Mutations in a minibinder against ribosome-binding factor A

The target is ribosome-binding factor A from the Bacteroidota/Chlorobiota group.

Target sequence: MGVLQEKISKLIQQELSMLFQKDEHYWFEGTMVSVSVVRVTADLSLAKVYISAFGKKKPQEILDILNEHVHEVRFALGNRIKNKVRKIPELRFYIDDSLEYAQKIDELLKN

Starting binder: MSPSEILNEFKRVLRDVFKEHPDATAEEFLANYEVIRKENPEVFEKLKEWFIKQGLDEEEVEEILQEMFQYHIRIFERLKKELENQ

Co-folded model of the target and the binder:
């Protein structure tokens, strides 16, 4: 992964973490939400955002909320980073799930 | 302290506990939840206080704390196995 990709990934993780801490829209009600890792594609067009959630809402409910409001999240992110990046990546949200890791390892071992 | 900051502190504490016991299994960590919590009370109390402020009762909070613990221990175990098998 290139130095620019890594810098943008860390920037987005930090800024989204701050946005979710405020929870200005009260989307997460009683749920602790954290951005675990952000992975930006090589062409810098997409940021894969992995989250964890614990509390009143289940992780899938948080994911559904974030995907429903992805344009609002991207707009807010853009306002925070527009002077640091040429283009604001599209956002896709994923649950940080250890079962997904296990399935990926099993697939690699079969091939 | 924000919920994200508390959660990140929790992850760091558990990572350190996990590294201190390189030969322990996930099952051994899970069986020692109470000891680990007693030895690291500050972060567990911050989590408990935050969830209680959200309106959850103590029984619900204890279940969530155990779920958070189990989740992160299993992630650390899988990452360790992945690195050892490369």
């Amino acid at each position: 992964m290139g130095v620019l990709q890594e810098k943008i990934s860390k920037l987005i993780q930090q800024e989204l973490s701050m946005l979710f801490q405020k929870d200005e829209h009260y989307w997460f009600e009683g749920t602790m939400v954290s951005v675990s890792v952000v992975r930006v594609t090589a062409d810098l067009s997409l940021a894969k955002v992995y989250i964890s959630a614990f509390g009143k809402k289940k992780p899938q409910e948080i994911l559904d909320i974030l995907n429903e409001h992805v344009h609002e999240v991207r707009f807010a992110l853009g306002n925070r980073i527009k002077n640091k990046v040429r283009k604001i990546p599209e956002l896709r949200f994923y649950i940080d799930d250890s079962l997904e890791y296990a399935q990926k390892i099993d697939e690699l071992l079969k091939n | 302290m924000s919920p994200s900051e508390i959660l990140n502190e929790f992850k760091r504490v558990l990572r350190d506990v996990f590294k201190e016991h390189p030969d322990a299994t996930a099952e051994e960590f899970l069986a020692n939840y109470e000891v680990i919590r007693k030895e690291n009370p500050e972060v567990f109390e911050k989590l408990k206080e935050w969830f209680i402020k959200q309106g959850l009762d103590e029984e619900e909070v204890e279940e969530i704390l155990q779920e958070m613990f189990q989740y992160h221990i299993r992630i650390f175990e899988r990452l360790k196995k992945e690195l050892e098998n490369q």

Nothing here is measured; all structures and binding effects are computational predictions.

Is the binder expected to bind worse than the reference (the best design so far) after F to Y at position 51 and E to L at position 67? Prediction: No, about the same. On binder helix 3, Y51 keeps phenylalanine's contacts with target M32 and F54 and hydrogen-bonds to the F54 backbone. L67 only grazes that residue, and the pose shifts. Neither mutation is kept.

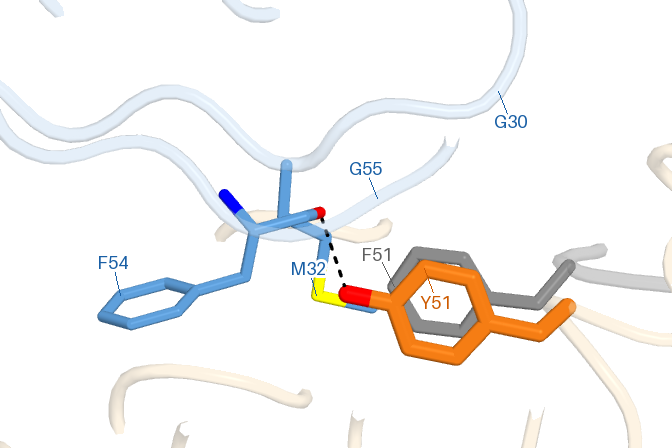
F to Y at position 51 near target M32 and F54, with the old side chain gray, the new one orange and target residues blue. The close-ups each come from a single predicted structure, whose polar contacts are dashed; the text follows the consensus of the predictions, so the two can differ.

True or false: F to L at position 51 alone would favor predicted binding. Prediction: False; it disfavors binding, and the mutant cannot be placed confidently. Since tyrosine is tolerated, a broad aromatic ring probably covers target M32 and F54 better than leucine can.

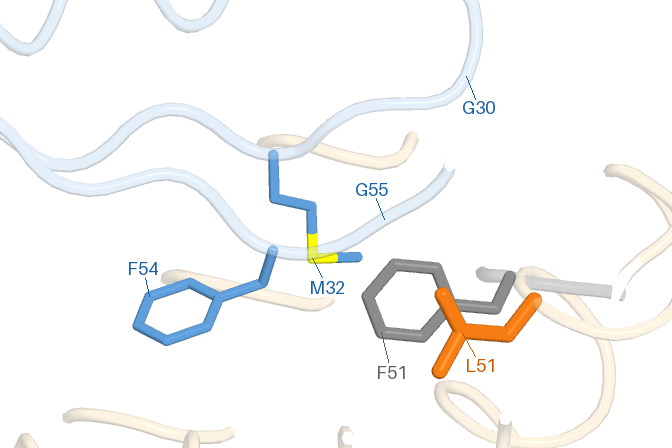
F to L at position 51, with target M32, F54 and G55.

True or false: S to F at position 4 weakens modelled binding. Prediction: False, it strengthens it. Serine, on binder helix 1, hardly reaches the target. Phenylalanine rests against target S17 and Q21, with a backbone hydrogen bond to Q21, and probably buries more surface. The pose shifts, and binder K11 switches its hydrogen bond from target S36 to S34. This mutant becomes the reference.

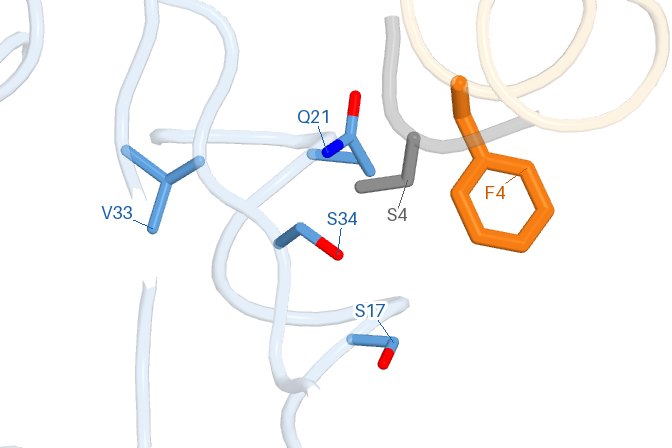
S to F at position 4, with target S17, Q21, V33 and S34.

Do Q to M at position 54 and R to K at position 78 disrupt the predicted association? Prediction: Yes, they impair it. Binder M54 still meets target G30 but loses the backbone hydrogen bond to K56. On binder helix 4, lysine gives up arginine's salt bridge with target D96 and hydrogen bond to S98. Either loss could matter in the shifted pose, and the reference stands.

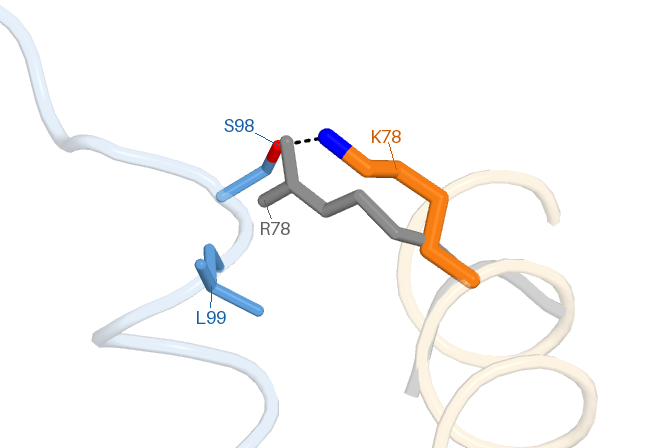
R to K at position 78 near target S98 and L99, with the old binder laid onto the new pose.

How does computed binding favorability respond to P to A at position 3, L to I at position 30 and I to L at position 75? Prediction: It goes up. Binder A3 meets target M32 as proline did, and I30 has no lasting contact. L75 settles against target S36, where isoleucine only brushed D96 and S98. Elsewhere, binder E82 gains a salt bridge with target R39. The credit cannot be divided, and all three carry forward.

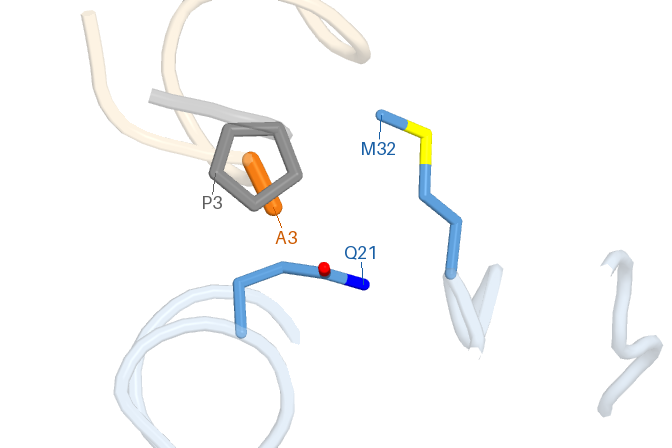
P to A at position 3, with target Q21 and M32.

Is modelled binding worse after Q to S at position 54, I to A at position 64 and M to L at position 68? Prediction: Yes, far worse, with no reliable pose. The original side chains lie along target G30 and the F54 to K56 stretch. Shortening or reshaping them together may leave gaps there. The mutant is dropped.

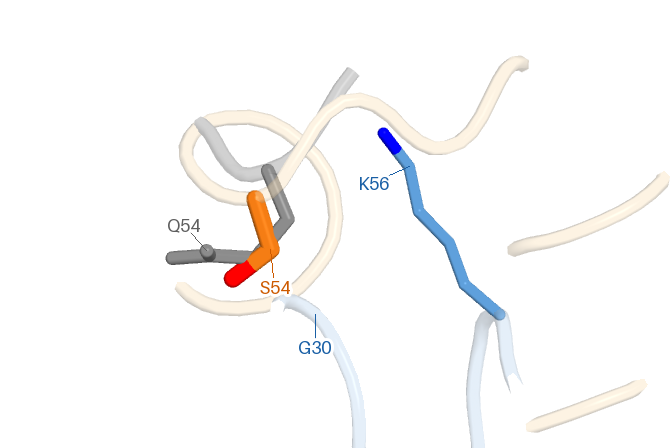
Q to S at position 54, with target G30 and K56.

True or false: T to S at position 25, Q to S at position 70 and R to V at position 74 would favor predicted binding. Prediction: True. None of the old residues holds a steady contact, nor does S25. On binder helix 4, however, S70 hydrogen-bonds to target D106, and V74 nestles against S98, Y101 and A102. Binder E27 and I30 also reach target I105, although binder R78 loses its bridge to target D96. Compact side chains may let this target helix come closer. The mutant becomes the reference.

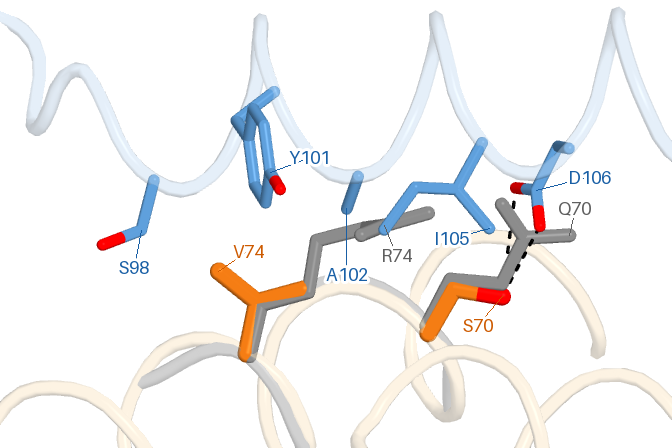
R to V at position 74 and Q to S at position 70 near target S98, Y101, A102 and D106, with the old binder laid onto the new pose.

True or false: F to D at position 51, Q to S at position 54 and Y to L at position 71 weaken modelled binding. Prediction: True, greatly, and the pose becomes uncertain. Aspartate puts a charge where a ring covered target M32 and F54, and serine shortens the side chain beside G30. Leucine cannot reproduce tyrosine's hydrogen bonds to target S36 and D96. Any of these could be responsible, and none is kept.

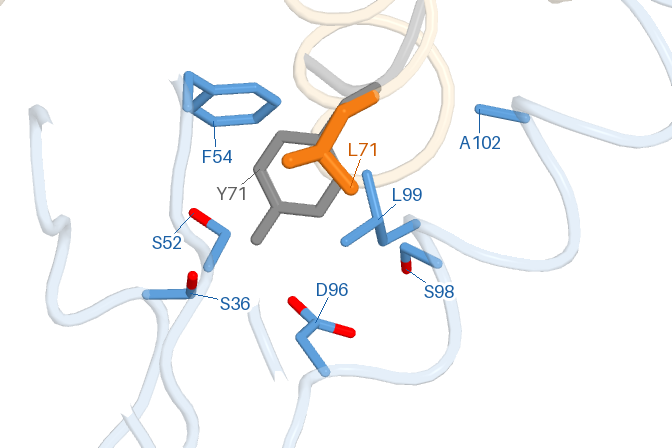
Y to L at position 71 near target S36, F54, D96 and L99, with the mutant laid onto the earlier design's pose.

Do V to K at position 35 and L to F at position 75 disrupt the predicted association? Prediction: No, they promote it. Binder position 35 stays off the interface. In the current pose L75 only skims target S36 and its neighbors, whereas F75 lies firmly against S36. The larger ring plausibly fills spare room, though its effect is not isolated. Both carry forward.

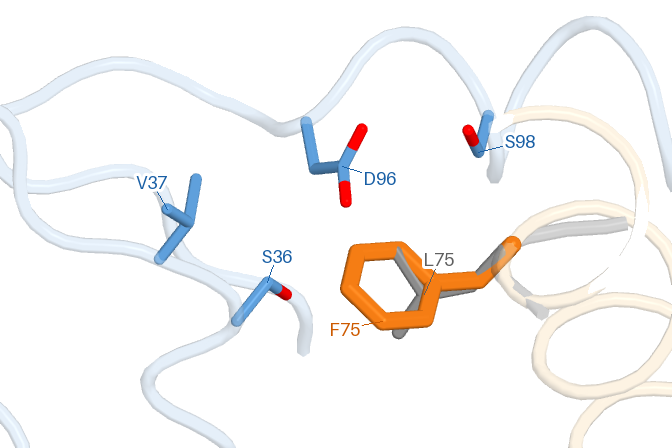
L to F at position 75, with target S36, V37, D96 and S98.

How is computed binding favorability affected by I to L at position 6 and F to N at position 75? Prediction: It goes down. Binder L6 preserves the contact with target M32, but the small, polar N75 leaves target S36 and merely grazes D96 and S98. This fits a preference for hydrophobic bulk at 75. The reference stands.

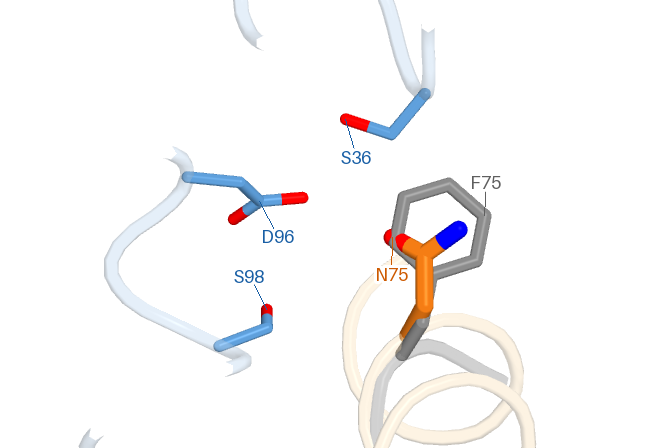
F to N at position 75, with target S36, D96 and S98.

Is the binder expected to bind worse after F to L at position 4 and K to L at position 11? Prediction: Yes, it binds worse. Like phenylalanine, binder L4 touches target M18 and Q21, but the backbone hydrogen bond to Q21 disappears. Binder L11 has no amine to bond with target S34. Either loss may contribute, and both mutations are discarded.

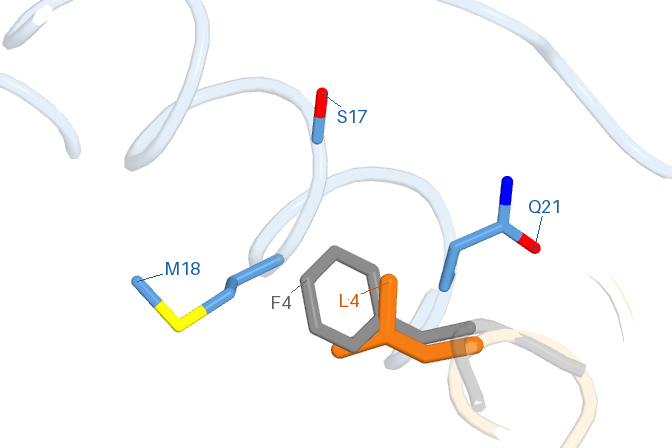
F to L at position 4, with target S17, M18 and Q21.

True or false: A to Y at position 31 and R to I at position 78 would favor predicted binding. Prediction: False; they disfavor it. Binder Y31 loses alanine's faint contact with target L109. Arginine at 78 now forms a salt bridge with target D97, hydrogen-bonds to S98 and leans on Y101, whereas isoleucine only rests against S98. Losing those polar bonds is a likely cost. The reference is unchanged.

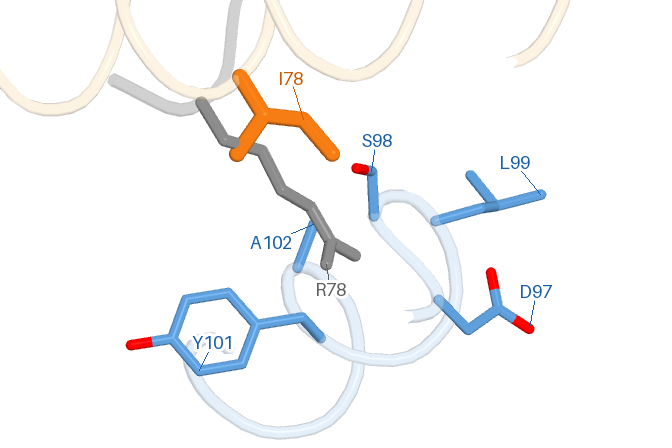
R to I at position 78, with target D97, S98 and Y101.

True or false: L to E at position 56, H to L at position 72 and R to K at position 78 weaken modelled binding. Prediction: True, by a large margin. In a binder loop, E56 trades leucine's packing against target G55 and K56 for a hydrogen bond to the K56 backbone. Binder L72 loses a slight touch on target F54. K78 forms salt bridges with target D96 and D97 but leaves S98 and Y101, so charge pairing apparently cannot offset the combined losses. None is kept.

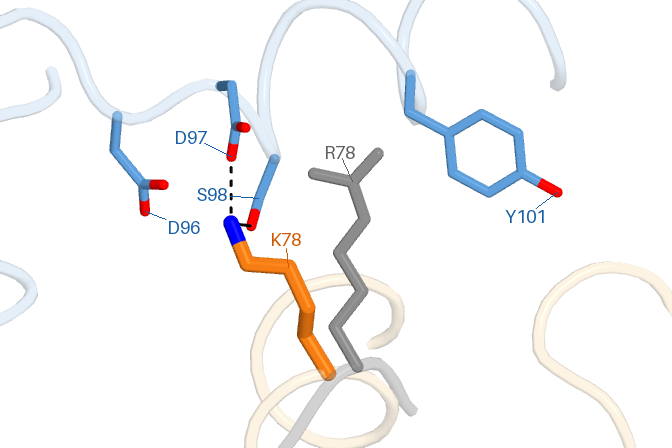
R to K at position 78, with target D96, D97, S98 and Y101.

Do A to G at position 3, F to Y at position 4 and E to Q at position 84 disrupt the predicted association? Prediction: No, it is essentially unaffected. Binder Y4 reproduces phenylalanine's contacts with target M18 and Q21, suggesting that either ring serves. Binder G3 loosens the contact with target M32, and position 84 stays off the interface. The reference stands.

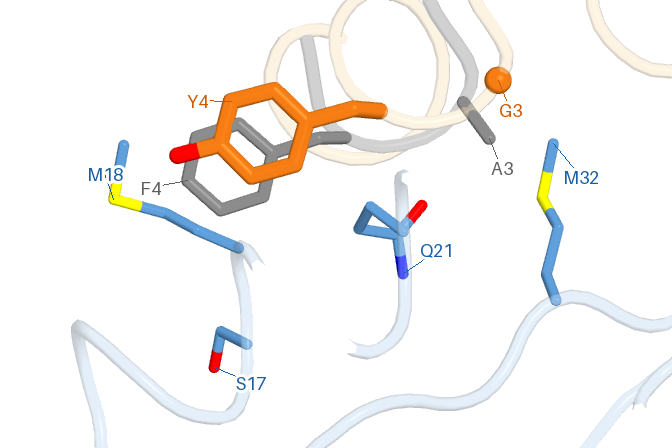
F to Y at position 4 and A to G at position 3, with target S17, M18, Q21 and M32.

What happens to computed binding favorability with L to E at position 79 and E to Q at position 84? Prediction: It goes up. Neither position, late in binder helix 4, engages the target steadily before or after, so contacts do not explain the gain. The mutant becomes the reference.

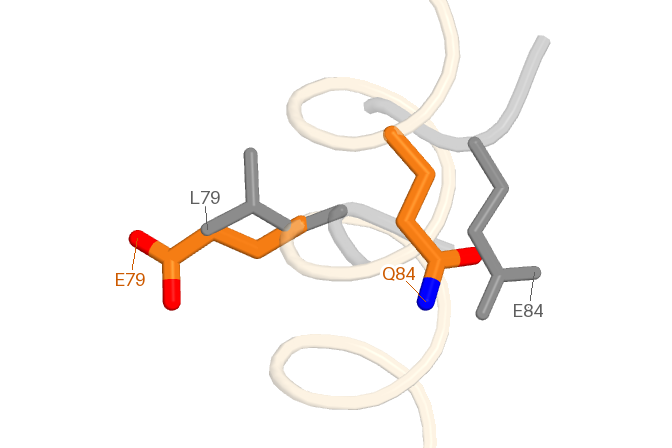
L to E at position 79 and E to Q at position 84, with no target residue close enough to draw.

Is modelled binding worse after E to Q at position 67? Prediction: No, about the same. Glutamine keeps the contact with target F54 but loses the hydrogen bond to Q103, which therefore seems dispensable. Binder E67 stays.

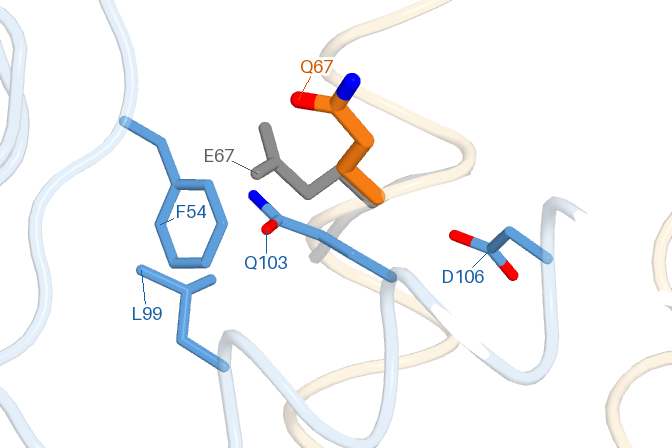
E to Q at position 67, with target F54, L99, Q103 and D106.

True or false: Q to R at position 66 and E to V at position 77 would favor predicted binding. Prediction: False; it hardly changes. Despite its positive charge, binder R66 only brushes target D106, as glutamine did, and position 77 remains out of contact. Neither is kept.

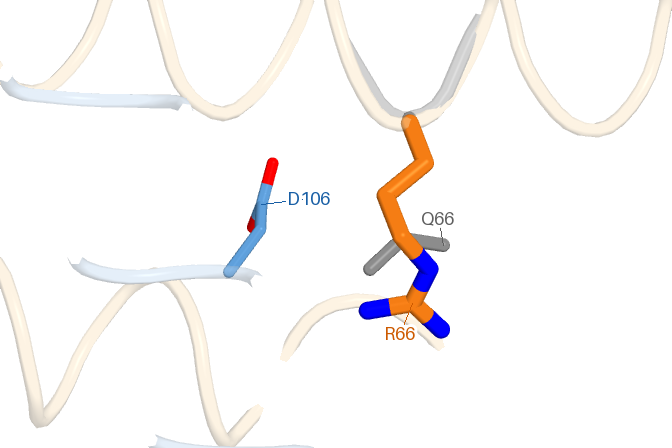
Q to R at position 66, with target D106.

The best design overall is the mutant that adds E79 and Q84, and it also retains A3, F4, S25, I30, K35, S70, V74 and F75. It is predicted to bind far better than the starting binder, with a confidently modelled interface.

Final binder: MSAFEILNEFKRVLRDVFKEHPDASAEEFIANYEKIRKENPEVFEKLKEWFIKQGLDEEEVEEILQEMFSYHIVFFEREKKELQNQ

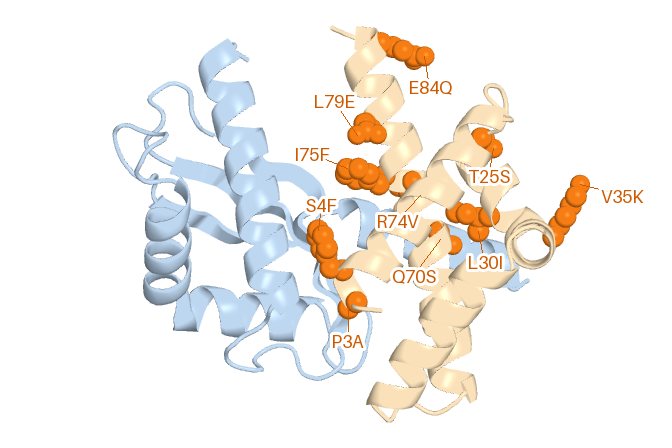
The final complex, with the target pale blue, the binder pale orange and side chains that differ from the start as orange spheres.

For this target, the predictions favor aromatic rings at binder position 51, over target M32 and F54, and at position 4, beside target Q21. Phenylalanine or tyrosine appears to serve at both. The remaining preferences rest on combined mutations and are less certain. Around target S34, S36 and D96, the models favor binder K11 and Y71 for hydrogen bonding and a bulky hydrophobe at 75. Along the target helix from D97 to L109, they favor compact binder S70 and V74, hydrophobic I30, and arginine at 78. Binder Q54, L56, I64 and M68 cover target G30 and F54 to K56 and seem best retained. The predictions argue against leucine at 51 and, more tentatively, against a charge at 51 or 56, a small polar residue at 75, or replacing the hydrogen-bonding side chains at 11, 71 and 78.